User: The target is an RlpA-like double-psi beta-barrel domain protein from bdelloid rotifers, and the binder is a 70-residue minibinder.

Target: MLFSLIVAVGYTACGTLHSRFDMVAALNAPQFDPHTPNGNPNKNSLCNRRMRVQGPSGSVDVAIVDRCPVCKTGDVDLNEAAFAKIGSTSAGRIRIRWHWL

Starting binder: SEEELRRELRKYLKKAVRIRIKNKNGEYAVFTFFPGNEEHMEKAIEEARKQGISLAELLEEVKEYYRRYY

Backbone model:
């Protein structure tokens, strides 16, 4: 079981800008990095790829736009808006499942 | 002084970092930096400035990231 939490407003590894309202996430480095060519995550083939994340209160579809360097394999850091769709933001960390779309 | 701060930041960009820092609106913002892409670095610096985050503040957070994780 995997978990994540994030608030993302800023400039991501994929080279895009997002707000706290965007349905986006950061993927753990172990799964993200094999797809990064020549050390440039702006060119990672997983950038903007979508996944469905299932949590305690439902599921949400998000696009991967960032790299989480401290996350373990299987972890995702969801933007606050996406996190709120599947669990209580007061929980901080929740158990999830996800699959690529 | 801006040039000195940029030089120092480049020194720390030998590995990728993802920092969280509170912006002028009280929201946590996330900035990713990595080596070898000056265009990305400059865009991230400018976006941070627009959010009320100085280059000096960015650099301090990058240094803290290195201390904690590297």
């Amino acid at each position: 079981m995997l978990f994540s939490l994030i608030v993302a407003v800023g400039y991501t590894a994929c080279g895009t800008l997002h707000s706290r309202f965007d349905m986006v996430a950061a993927l753990n480095a172990p799964q993200f990095d094999p797809h990064t060519p020549n050390g440039n995550p702006n060119k990672n083939s997983l950038c903007n790829r979508r996944m469905r994340v299932q949590g305690p209160s439902g599921s949400v579809d998000v696009a991967i736009v960032d790299r989480c360097p401290v996350c373990k394999t299987g972890d995702v850091d969801l933007n606050e808006a996406a996190f709120a769709k599947i669990g209580s933001t007061s929980a901080g960390r929740i158990r999830i499942r996800w699959h690529w779309l | 002084s801006e040039e000195e701060l940029r030089r120092e930041l480049r020194k720390y960009l030998k590995k990728a970092v993802r920092i969280r820092i509170k912006n002028k609106n009280g929201e946590y913002a996330v900035f990713t930096f990595f080596p070898g892409n000056e265009e990305h670095m400059e865009k991230a610096i400018e976006e941070a400035r627009k959010q009320g985050i100085s280059l000096a503040e960015l650099l301090e957070e990058v240094k803290e990231y290195y201390r904690r994780y590297y």

Where is the site?

Model: It consists mostly of target loops, including Ala8 to Ala13, Gly15, Leu17, Gly39 to Asn42, Pro69 and Val70, alongside strand residues such as Asp66, Arg67 and Asp77. The starting binder meets it mainly with two strands and its second helix. Every structure and binding outcome here is computed, with nothing measured.

User: What does Arg18Glu + Asn37Asp do to the binder?

Model: Predicted affinity falls sharply. Arg18, on the first strand, originally forms salt bridges with target Asp66 and Asp77 and rests against Pro69, while loop residue Asn37 only grazes Asn40 and Asn42. The variant has no reliable pose. Glutamate would plausibly repel those aspartates, though the two replacements aren't separated.

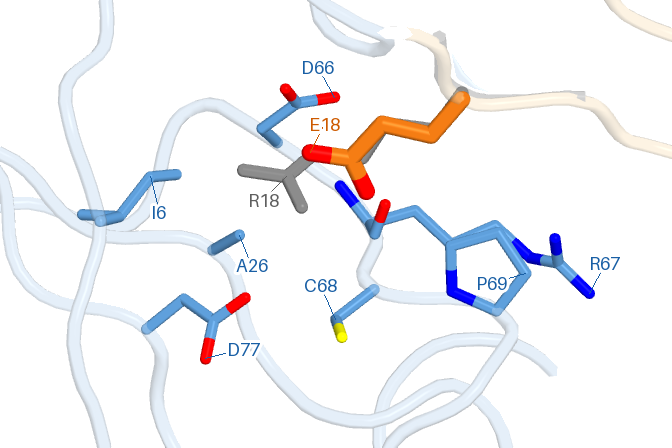
Arg18Glu is overlaid on the earlier pose near target Asp66, Pro69 and Asp77, with the old side chain gray, the new one orange and target residues blue. Throughout, dashed lines are the polar contacts of just the one model drawn; the discussion ignores those that don't recur across predictions.

User: And Val30Thr, on the second strand?

Model: It is predicted to bind better and becomes the parent sequence. Val30 makes backbone hydrogen bonds with target Val9 and Tyr11. Thr30 pairs with Gly10 and Tyr11 instead, packs against Val7 and hydrogen-bonds to the Ala8 backbone. Threonine probably suits this spot because it keeps valine's strand-friendly branching while adding a hydroxyl.

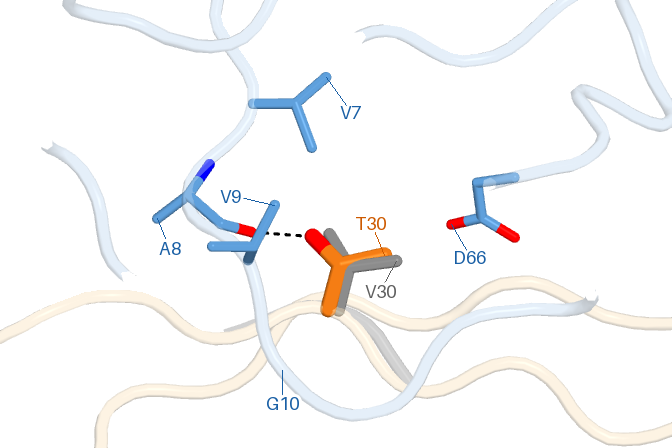
Val30Thr is shown with target Val7, Ala8, Val9 and Gly10.

User: How does Tyr28Pro + Ala29Val fare?

Model: Predicted binding is improved, and both replacements carry forward. On the second strand, Ala29 only brushes target Ala8 to Gly10, whereas Val29 packs against Val9. Pro28, like the tyrosine before it, makes only light contact. Added hydrophobic packing may help, but neither change can take the credit alone.

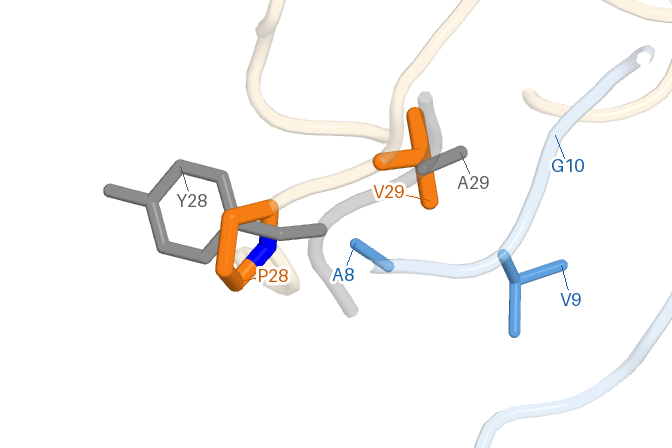
Tyr28Pro + Ala29Val is shown with target Ala8, Val9 and Gly10.

User: What about Val29Ile + Ala44Val?

Model: This design ranks far worse. Ile29 still packs against target Val9, but Val44, in the second helix, largely loses alanine's contact with Tyr11. Binder Thr30 loses its backbone bond to Tyr11, Phe31 its packing on that ring, and Asn37 its hydrogen bond to Asn40. Extra bulk at position 44 may disturb the fit around Tyr11.

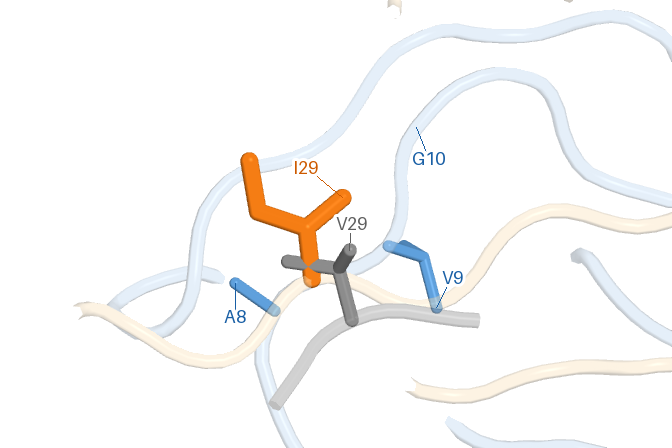
Val29Ile is shown beside target Ala8, Val9 and Gly10.

User: What happens with Glu27Asn?

Model: Predicted binding is greatly reduced. This second-strand glutamate forms a salt bridge with target Arg20 in the starting design, but hardly reaches it in the parent sequence. Asparagine is just as marginal, so the contacts don't explain the drop.

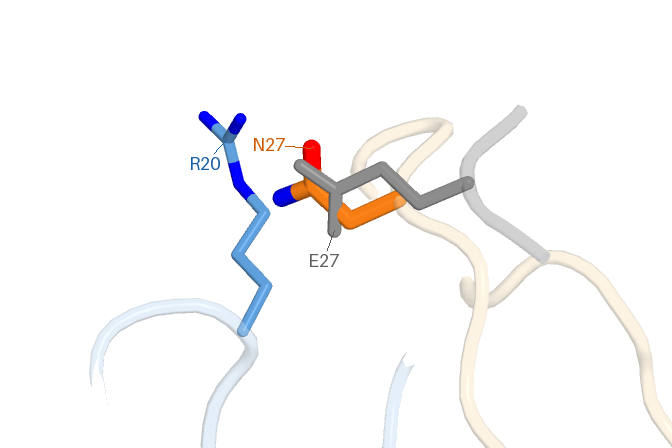
Glu27Asn is shown with target Arg20.

User: And Ala16Asp + Val29Ile?

Model: Predicted affinity rises, making this the parent sequence. In a binder loop, Ala16 only skims target Arg67 and Pro69, while Asp16 packs against Arg67, whose positive charge may suit it. Position 29 shifts its packing from Val9 to Gly10. Binder Thr30 gains a backbone bond with Gly10 and Phe34 gains contact with Asn42, although the Arg18 salt bridge to Asp66 and the Asn37 bond to Asn40 disappear. Ile29 is evidently acceptable here, which casts more suspicion on Val44 in the earlier pair.

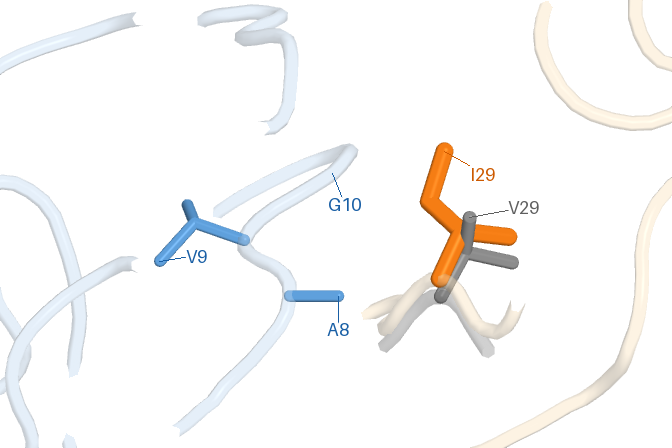
Val29Ile is shown with target Ala8, Val9 and Gly10.

User: What does Lys43Val + Ala44Ile do in the second helix?

Model: It is predicted to bind much worse. Both original residues pack against target Tyr11, and the variant yields no dependable pose. Beta-branched side chains are less comfortable in helices and might also crowd the ring, but either replacement could be responsible.

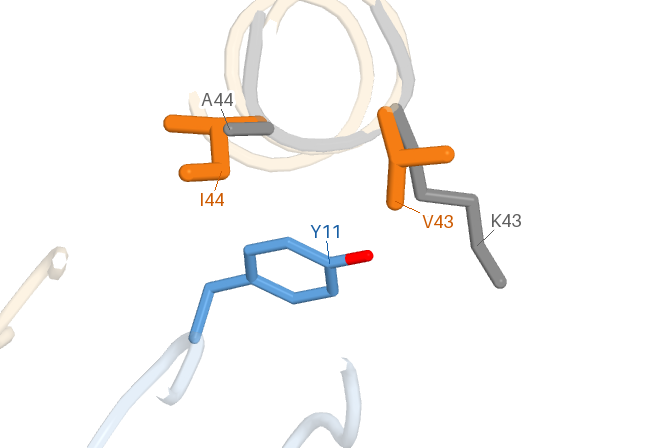
Lys43Val + Ala44Ile is overlaid on the earlier pose beside target Tyr11.

User: How about Phe31Trp + Asn37Leu + Tyr69Phe?

Model: The combination is predicted to weaken binding severely. In the parent sequence, second-strand Phe31 lies against target Tyr11, Asn37 grazes Asn40 and Asn42, and Tyr69, in the third helix, packs against Val70. The variant cannot be placed confidently. Tryptophan may be too large beside Tyr11, though the other changes leave the cause open.

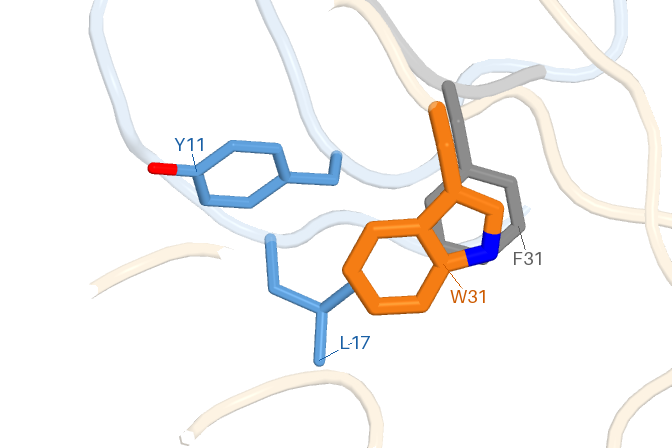
Phe31Trp is shown with target Tyr11 and Leu17.

User: What comes of Ile21Leu + Glu27Ala + Phe33Leu?

Model: It ranks better, and all three join the parent sequence. Strand positions 21 and 33 have no consistent target contact before or after, and Ala27 gives up the faint contact with target Arg20, so any benefit is probably indirect. Hydrogen bonds appear from binder Asp16 to Arg67, involving backbone, from His40 to Tyr11, and from Lys43 to the Gly15 backbone, while Glu47 stops packing against Tyr11. Position 27 apparently needs no negative charge.

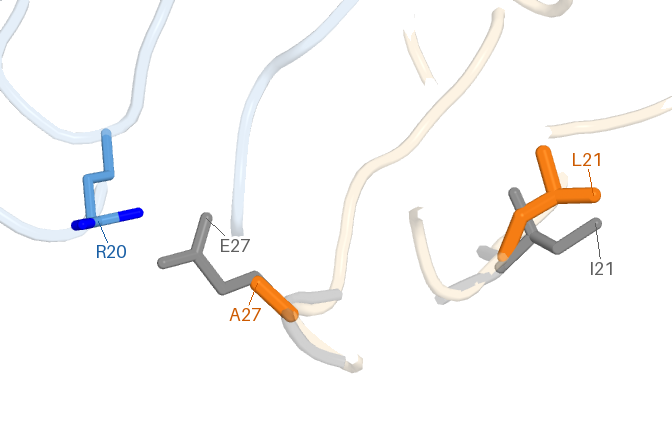
Ile21Leu + Glu27Ala is shown with target Arg20.

User: And Phe34Tyr + Ala44Val?

Model: Predicted affinity falls steeply. Loop residue Phe34 packs against target Asn40, Pro41 and Asn42; tyrosine keeps the Pro41 packing and hydrogen-bonds to Asn42. Val44 still contacts Tyr11, and binder Glu47 returns to that ring. Binder Asp16 trades its backbone bond with Arg67 for a salt bridge, Arg18 leaves Cys68, and Thr30 loses its backbone bond to Tyr11. This pair alone can't show which replacement is costly.

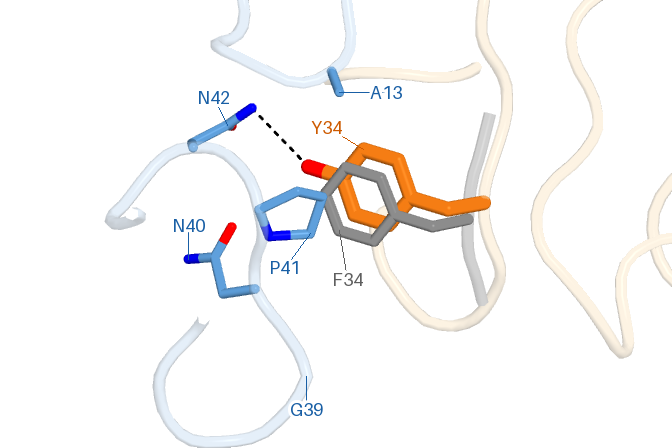
Phe34Tyr is shown with target Asn40, Pro41 and Asn42.

User: What does Phe34Tyr do by itself?

Model: It also ranks far worse, so the drop doesn't require Val44. Tyr34 hydrogen-bonds to target Asn40 and Asn42 and packs against Pro41. Binder Glu47 again contacts Tyr11, and Asp16 again loses its backbone bond to Arg67. The new hydrogen bonds apparently don't compensate for phenylalanine's broader packing along this loop.

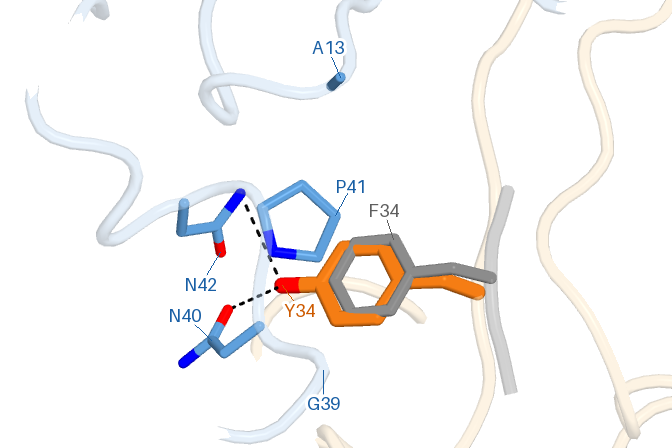
Phe34Tyr is shown beside target Ala13 and Gly39 to Asn42.

User: What about Thr32Asp + Phe34Pro?

Model: Predicted binding is drastically reduced. Second-strand Thr32 pairs its backbone with target Tyr11, packs against Thr12 and Ala13, and hydrogen-bonds to Asp66. No trustworthy pose emerges for the variant. Aspartate could repel Asp66, and proline removes the aromatic ring that lies against Asn40 to Asn42; either might suffice.

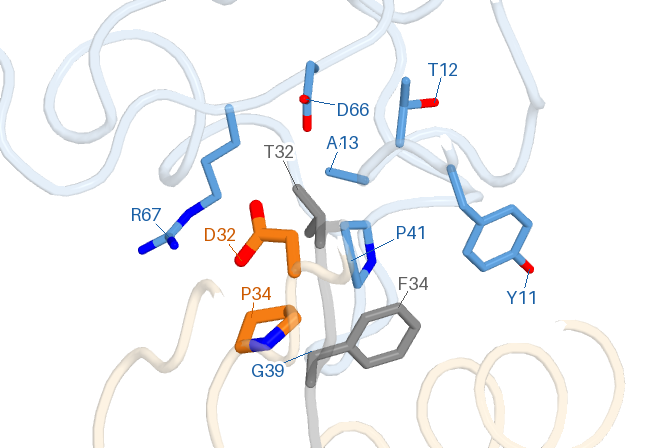
Thr32Asp + Phe34Pro is shown with target Tyr11, Thr12, Ala13, Pro41 and Asp66.

User: How does Arg18Ser + Phe31His turn out?

Model: It is predicted to bind far worse. In the parent sequence, Arg18 forms a salt bridge with target Asp77 and packs against Cys68 and Pro69, while Phe31 meets Tyr11. The variant's placement is uncertain. Serine lacks arginine's reach and charge, and histidine is more polar than phenylalanine, so both may contribute.

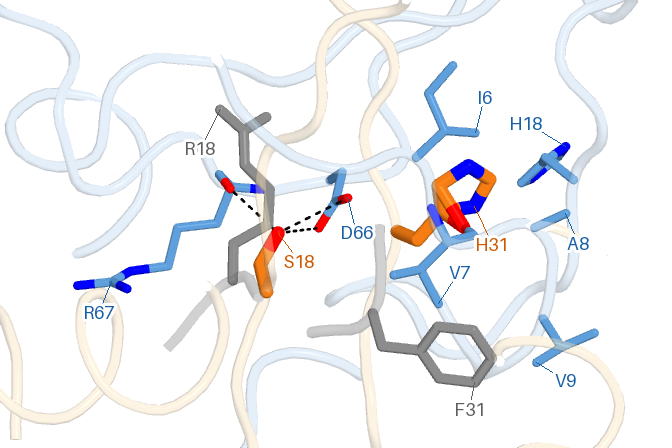
Arg18Ser + Phe31His is shown with target Val9, His18, Asp66 and Arg67.

User: And Glu47Asp, in the second helix?

Model: Predicted affinity drops heavily. Glu47 packs against target Leu17, and the aspartate variant has no convincing pose. Since the charge is unchanged, the likelier causes are aspartate's shorter reach or its weaker preference for helices.

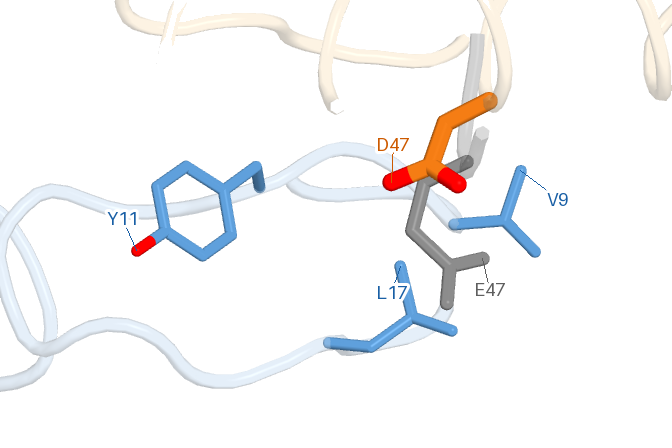
Glu47Asp is shown with target Val9, Tyr11 and Leu17.

User: What happens with Phe34Ser + Lys43Trp?

Model: This design ranks much worse. The parent sequence has Phe34 against target Asn40 to Asn42, and Lys43 along Tyr11 with a hydrogen bond to the Gly15 backbone. The variant settles into no reliable pose. Serine offers little packing surface, and tryptophan is a bulky substitute for flexible lysine, but their effects can't be separated.

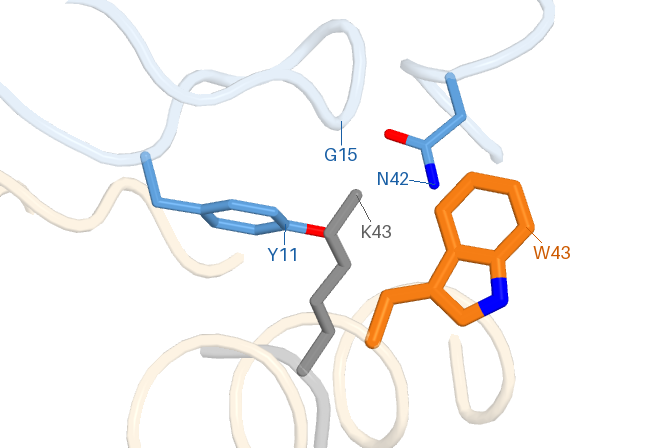
Lys43Trp is shown with target Tyr11, Gly15 and Asn42.

User: And Lys43Leu?

Model: It is predicted to weaken binding greatly. Leucine only grazes target Tyr11 and loses the hydrogen bond to Gly15. Binder His40 loses its bond to Tyr11, Phe34 leaves Asn42, and Asp16 exchanges its backbone bond with Arg67 for a salt bridge. Together with the valine and tryptophan designs, this suggests that position 43 needs lysine's long chain and polar tip.

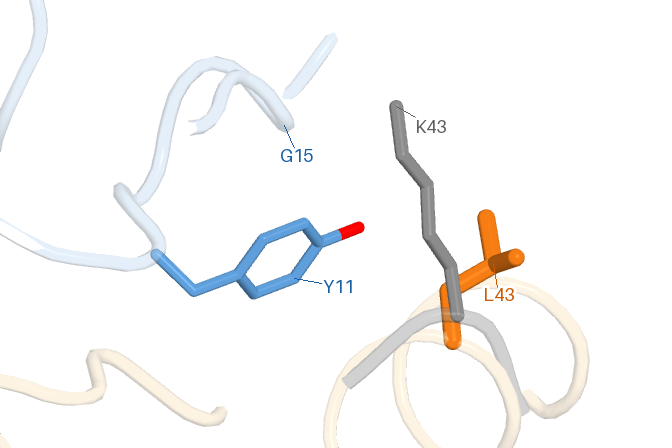
Lys43Leu is shown with target Tyr11 and Gly15.

User: Which design is best overall?

Model: The best carries Ala16Asp + Ile21Leu + Glu27Ala + Tyr28Pro + Ala29Ile + Val30Thr + Phe33Leu relative to the start. It is predicted to bind far better than the starting binder, with a confidently modelled interface.

Final binder: SEEELRRELRKYLKKDVRIRLKNKNGAPITFTLFPGNEEHMEKAIEEARKQGISLAELLEEVKEYYRRYY

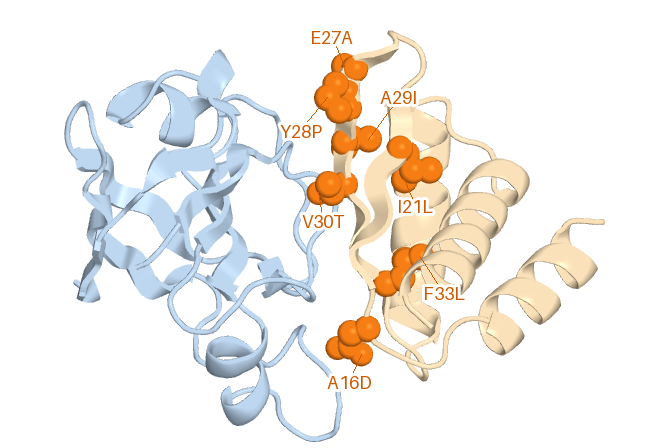
The whole final complex shows the target in pale blue and the binder in pale orange, with side chains that differ from the start as orange spheres.

User: What does this target want from a binder?

Model: The predictions favor a strand that pairs with the backbone of target Ala8, Gly10 and Tyr11. Threonine at binder positions 30 and 32 supplies that pairing, plus hydroxyls for the target backbone and Asp66, with Pro28 and Ile29 packing alongside. Target Tyr11 is enclosed by the binder's aromatic Phe31, hydrogen-bonding His40, long Lys43 and small Ala44.

Around that core, they favor phenylalanine at binder position 34 against target Asn40 to Asn42, glutamate at 47 reaching Leu17, arginine at 18 for Asp77, and aspartate at 16 beside Arg67.

Single replacements argue against tyrosine at 34, leucine at 43, aspartate at 47 and, for unclear reasons, asparagine at 27. Combined replacements suggest, less firmly, avoiding the loss of Arg18, tryptophan or histidine at 31, an acid at 32, and anything larger than alanine at 44.